# Designing a minibinder for a maleylpyruvate isomerase family enzyme

The target is a maleylpyruvate isomerase family mycothiol-dependent enzyme from Actinomycetes.

Target sequence: MEQFAHGQDIADALGTRLERGASMAHLVVFAVLTRDFGYQSRGLTPPAEEFRFEITGPSGEVWAYGPEDAEQRVSGPAEDFCLLVTRRRHRDDLAVTATGSLADHWLDVAQAYRGPAGPGRQPGQFARVTV

Starting binder sequence: SFKDTVLKVLKFLLKMAPDEKVRPKIRKIIKRYADGELDDEEVIEKLEDILEDAEDDEELRIMIRLLIAFISN

All structures here are predictions, and every verdict on binding is computed from them rather than measured.

## Helix 4 and the target's His26 and Phe30

Q: What does Glu59Asp + Ile71Leu, both in the binder's helix 4, do to the starting design?

A: The pair is predicted to be advantageous and becomes the incumbent, the best design so far. Asp59 keeps the hydrogen bond to the target's His26 with a shorter acid, and Leu71 keeps the backbone hydrogen bond to the target's Arg114. These unchanged contacts do not explain the gain.

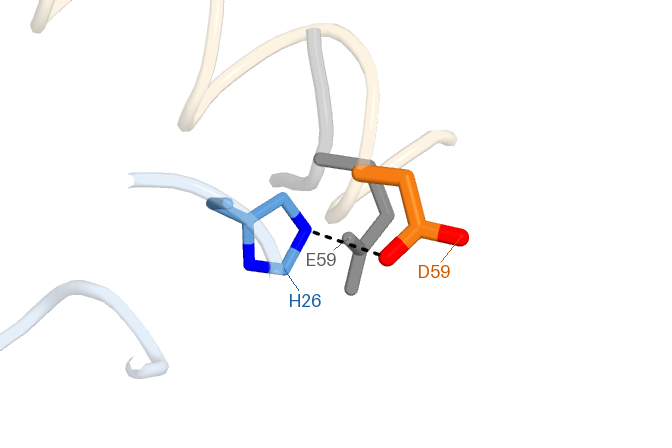
Glu59Asp beside the target's His26, with the old side chain gray, the new one orange and target residues blue. These views use one predicted model apiece and draw its polar contacts as dashes; the text goes by what most predictions agree on, which may be fewer bonds.

Q: How does the incumbent take Met63Leu + Leu66Ser in the same helix?

A: Affinity is expected to fall sharply, so neither mutation is kept. Met63 lies against the target's His26, Val29 and Phe30, whereas Leu63 reaches only His26. Ser66 retains Phe30 but gives up leucine's contacts with the target's Leu18 and His26. Shorter side chains probably leave this largely nonpolar surface poorly covered.

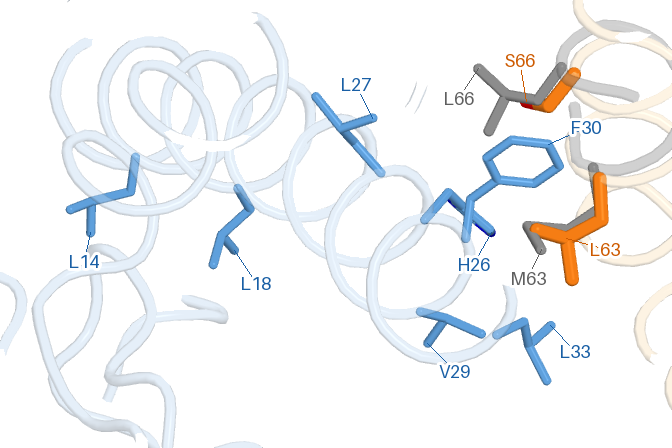
Met63Leu + Leu66Ser, with target residues including Leu18, His26, Val29 and Phe30.

Q: What about Ser1Gln + Leu66Phe?

A: This design is predicted to be damaging and is set aside. At the binder's N-terminus, Gln1 keeps the backbone hydrogen bond to the target's Gln40 and adds packing there. Phe66 trades the target's Leu18 for Leu27, while the binder's Phe70 loses the target's Ala112. The larger ring may disturb the seating of helix 4.

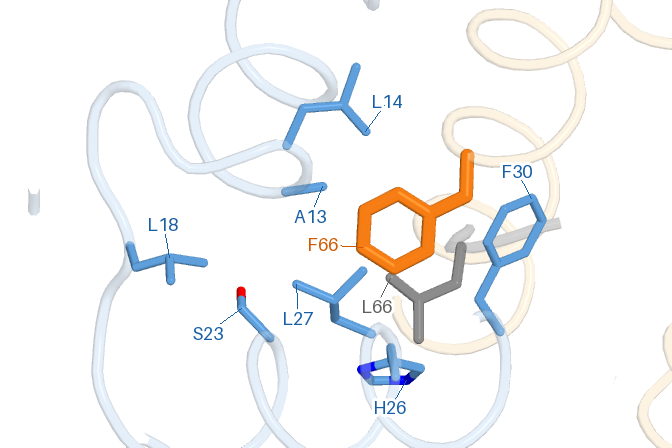
Leu66Phe among target residues including Leu18, His26, Leu27 and Phe30.

## Around the target's Arg114

Q: What follows from Pro18Lys in a binder loop + Asp40Glu in helix 3?

A: The mutations are predicted to be tolerated, with about the same affinity, and the incumbent stays. Neither proline nor lysine at position 18 touches the target consistently. Glu40 loses the salt bridge that Asp40 makes with the target's Arg114, suggesting that this bridge is dispensable.

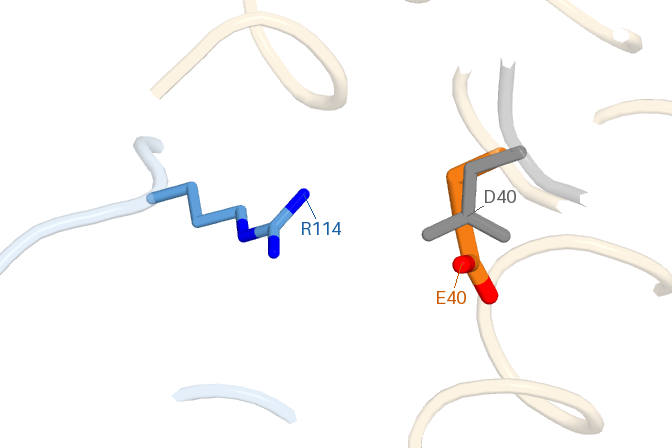
Asp40Glu and the target's Arg114.

Q: How does helix 4 respond to Leu67Gln + Phe70Tyr?

A: The prediction is of heavy damage, and both are dropped. Position 67 only grazes the target's Phe30 either way. Phe70 nestles among the target's Phe30, Thr34, Phe37, Ala112, Tyr113 and Arg114; Tyr70 leaves Thr34 and Phe37, reaches Leu14 and makes a backbone-to-backbone hydrogen bond with Arg114. Added polarity may suit this region poorly, and extra packing by helix 1 does not compensate.

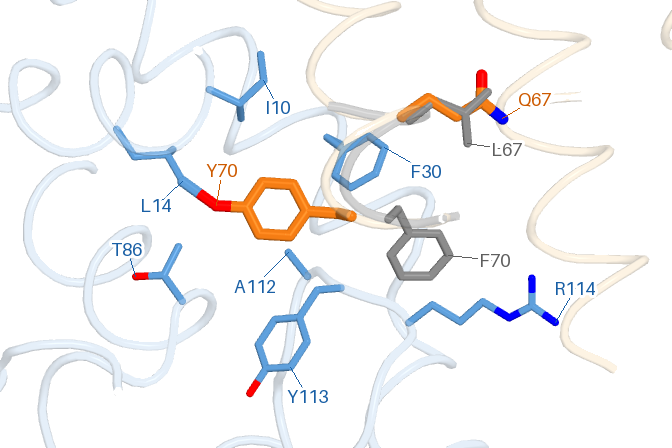
Leu67Gln + Phe70Tyr, with the old binder laid onto the new pose, near the target's Leu14, Phe30, Ala112, Tyr113 and Arg114.

## Helix 1 and the target's Leu33 to Gln40

Q: What comes of Thr5Asn + Lys8Arg in helix 1?

A: Together they are expected to enhance affinity, and this design becomes the incumbent. Asn5 preserves threonine's packing on the target's Thr34 and hydrogen bond to Gln40, then adds packing on Phe37 and a hydrogen bond to its backbone. Where Lys8 simply rests on the target's Leu33, Arg8 hydrogen-bonds to that residue's backbone and forms a salt bridge with Asp36.

Amide and guanidinium groups can each engage several polar partners. That plausibly outweighs the loss of binder Ser1's backbone hydrogen bond to the target's Gln40, although neither mutation can be credited alone.

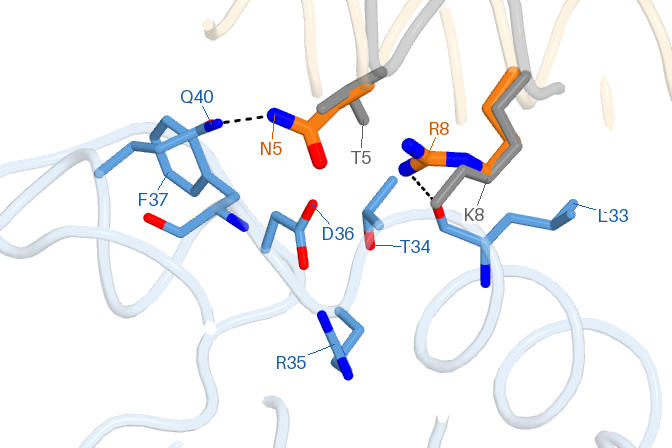
Thr5Asn + Lys8Arg facing the target's Leu33, Thr34, Asp36, Phe37 and Gln40.

## The binder's aromatic residues and chain ends

Q: Where does Phe12Tyr + Phe70Arg leave the design?

A: It is expected to reduce affinity severely and is not retained. In helix 1, Tyr12 still covers the target's Val29 and Leu33. Arg70, however, leaves the target's Phe30, Thr34 and Ala112, lying against Phe37, Tyr113 and Arg114. The binder shifts, losing both salt bridges and Asn5's hydrogen bond to the target's Gln40. A positive charge probably fits badly in an aromatic pocket bordered by arginine.

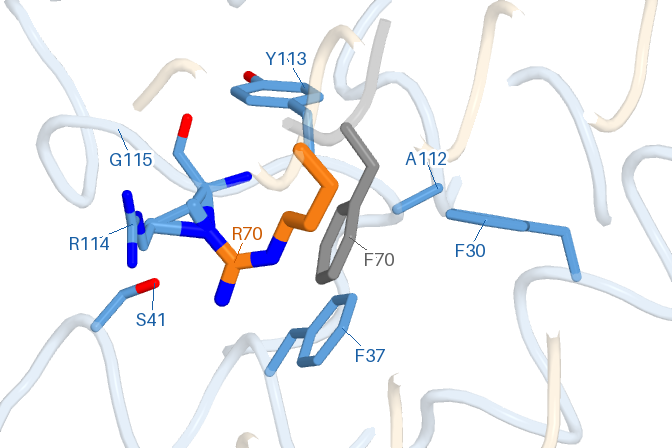
Phe70Arg with the target's Phe30, Phe37, Ala112, Tyr113 and Arg114.

Q: And Phe70Tyr + Leu71Lys, at the end of helix 4?

A: These are predicted to be highly damaging, so the incumbent stands. Tyr70 keeps most of phenylalanine's neighbors, exchanging the target's Ala112 for Arg114. Lys71 loses the backbone hydrogen bond and only brushes Arg114, perhaps repelled by its like charge. Farther away, the binder's Phe2 and Asn5 stop packing on the target's Phe37, and Arg8 loses its salt bridge.

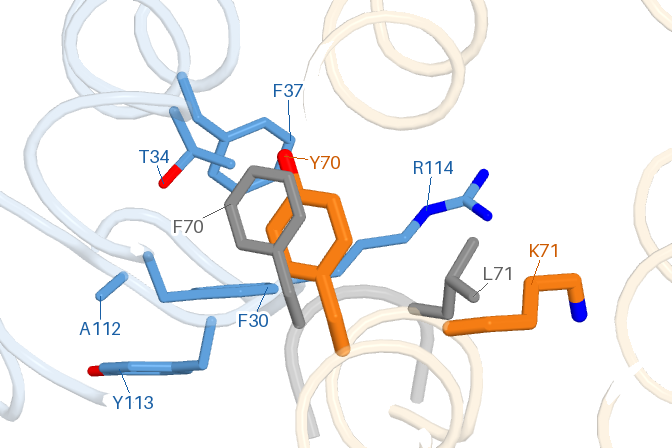
Phe70Tyr + Leu71Lys beside the target's Phe30, Thr34, Phe37, Tyr113 and Arg114.

Q: What is the effect of Phe12Asn + Leu71Phe?

A: Reduced affinity is expected, and the pair is discarded. Asn12 touches the target's Leu33 but no longer Val29, and a small amide is probably poor cover for these hydrophobic residues. Phe71 gives up the backbone hydrogen bond to the target's Arg114, though the binder's Leu66 gains contact with the target's Leu27.

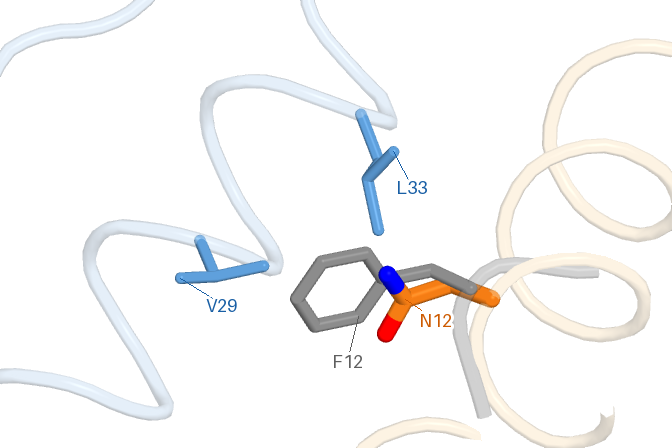
Phe12Asn opposite the target's Val29 and Leu33.

Q: How do acids near both ends, Ser1Asp + Leu71Asp, fare?

A: They are predicted to be damaging and are not adopted. Position 1 hardly meets the target's Gln40 before or after. Asp71 keeps the backbone hydrogen bond to the target's Arg114 and adds a salt bridge. The contacts do not account for the decline, but they show that a new charge pair guarantees nothing.

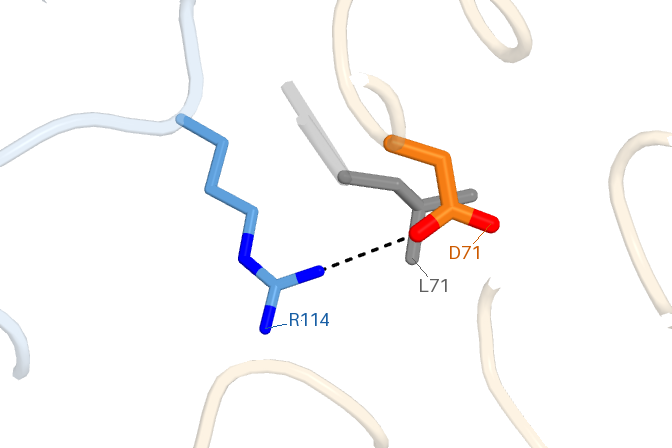
Leu71Asp next to the target's Arg114.

Q: What happens with Phe2Tyr in helix 1 + Leu67Lys in helix 4?

A: Severe damage is predicted, and the incumbent remains. Beforehand, Phe2 sits against the target's Phe37 and Arg114, and Leu67 against Phe30. The mutant has no reliably modelled binding position, so its contacts cannot be read. Burying either a hydroxyl or a charge could be costly.

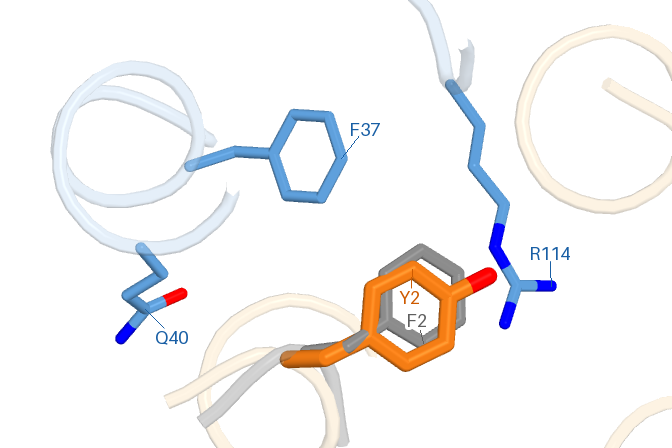
Phe2Tyr, with the variant laid onto the earlier design's pose, near the target's Phe37, Gln40 and Arg114.

## The facing surfaces of helices 1 and 4

Q: What does Asn5Gln + Leu66His bring?

A: It brings a large expected drop in affinity and is rejected. Gln5 retains asparagine's packing and hydrogen bonds and also touches the target's Asp36. His66 keeps the target's His26 and Phe30 and adds Leu27. The contacts offer no clear explanation, although a polar ring may be unwelcome between leucine and phenylalanine.

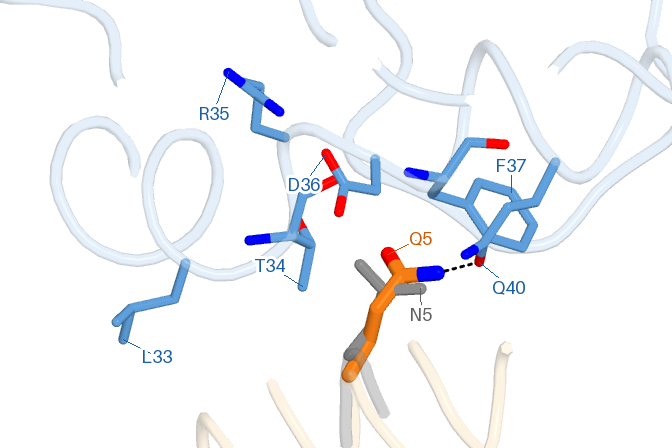
Asn5Gln beside the target's Thr34, Asp36, Phe37 and Gln40.

Q: What of Asn5Gly + Leu13Phe, both in helix 1?

A: This pair is expected to reduce affinity and is left behind. Position 13 has no lasting target contact in either form. Gly5 forfeits asparagine's hydrogen bonds, merely skims the target's Leu33 and Thr34, and may loosen the helix. The binder's Phe70 also loses the target's Thr34, and new backbone hydrogen bonds from Ser1 and Phe2 to the target's Gln40 apparently fall short of compensating.

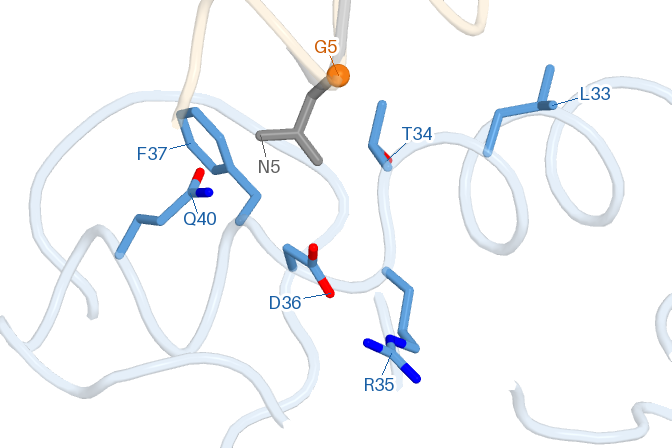
Asn5Gly across from the target's Leu33, Thr34, Phe37 and Gln40.

Q: How does Ile62Val + Phe70Val in helix 4 compare?

A: It is predicted to be damaging, leaving the incumbent in place. Val62 keeps the target's His26 and adds Ala22. Val70 holds Phe30 and Phe37 but misses Thr34, Ala112 and Tyr113, and the binder's Leu67 loses Phe30. Although the binder's Leu66 gains the target's Leu18 and Ala22, valine seems too small for the pocket around position 70.

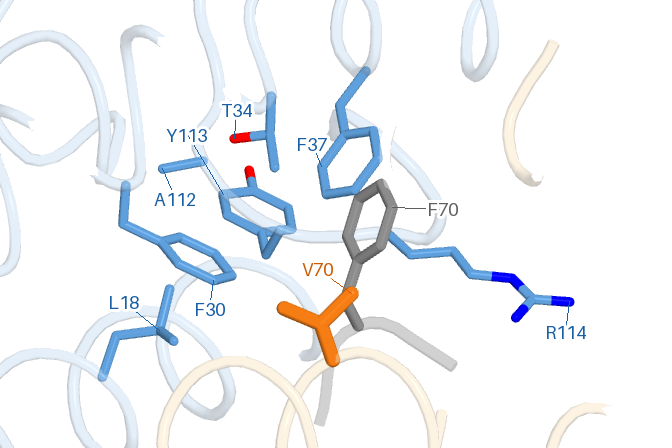
Phe70Val among the target's Phe30, Thr34, Phe37, Ala112 and Tyr113.

Q: What results from Leu66Val + Leu67Ile?

A: Lower affinity is expected, and neither is carried forward. Val66 swaps the target's His26 for Leu18, while Ile67 retains only a glancing contact with Phe30. The binder repositions and gains backbone hydrogen bonds, but loses Arg8's salt bridge and some packing by Met63 and Phe70. Both replacements branch close to the backbone, so shape appears to matter alongside hydrophobicity.

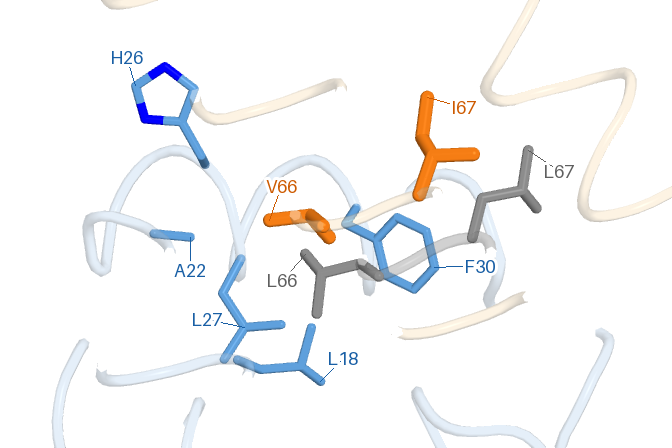
Leu66Val + Leu67Ile near the target's Leu18, His26 and Phe30.

Q: What does Val9Phe in helix 1 + Asp59Glu in helix 4 do?

A: The combination is predicted to be strongly damaging and is not kept. Phe9 meets the target's Phe30 and Leu33, as valine does, and Glu59 still hydrogen-bonds to His26. The binder's Met63 loses the target's Phe30, perhaps crowded by the new ring. The return to glutamate may also contribute.

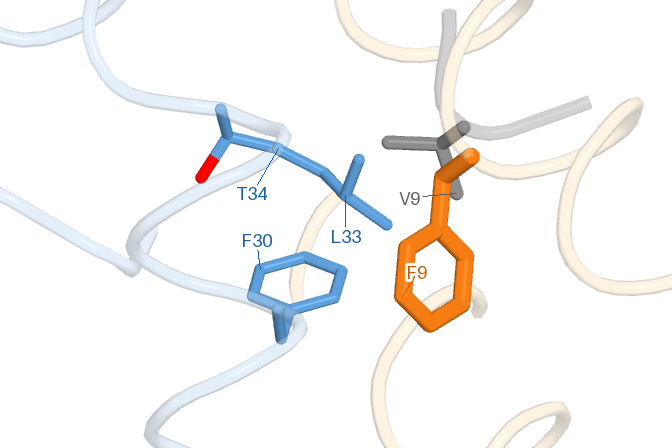
Val9Phe against the target's Phe30, Leu33 and Thr34.

## What this target wants from a binder

The best design overall carries Thr5Asn + Lys8Arg + Glu59Asp + Ile71Leu. Its interface is modelled with confidence, and it is expected to have higher affinity than the starting binder.

Final binder sequence: SFKDNVLRVLKFLLKMAPDEKVRPKIRKIIKRYADGELDDEEVIEKLEDILEDAEDDEDLRIMIRLLIAFLSN

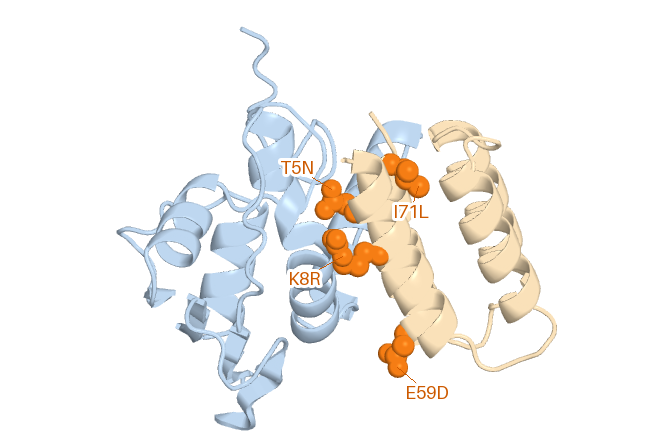
The final complex, with the target pale blue, the binder pale orange and side chains that differ from the start as orange spheres.

Because the mutations come in pairs, preferences at single positions are inferences. The predictions favor a hydrophobic center built around the target's Phe30. From binder helix 4, this means phenylalanine at 70 to fill the pocket extending to the target's Phe37 and Tyr113, a long, flexible methionine at 63, and leucines at 66 and 67. From helix 1, it means a compact valine at 9, with Phe2 and Phe12 covering the target's Phe37 and Val29, respectively.

Around that center, the predictions favor polar groups with suitable reach: Asn5 for the target's Phe37 backbone and Gln40, Arg8 for its Leu33 backbone and Asp36, and Asp59 for its His26. Leucine is favored at 71, with its backbone hydrogen-bonded to the target's Arg114, while salt bridges to that arginine show no clear benefit.

The predictions argue against polar or charged residues at binder positions 66, 67 and 70, including tyrosine at 70. They also disfavor extra bulk at 9 or 66, and smaller side chains at 5, 12, 66 or 70.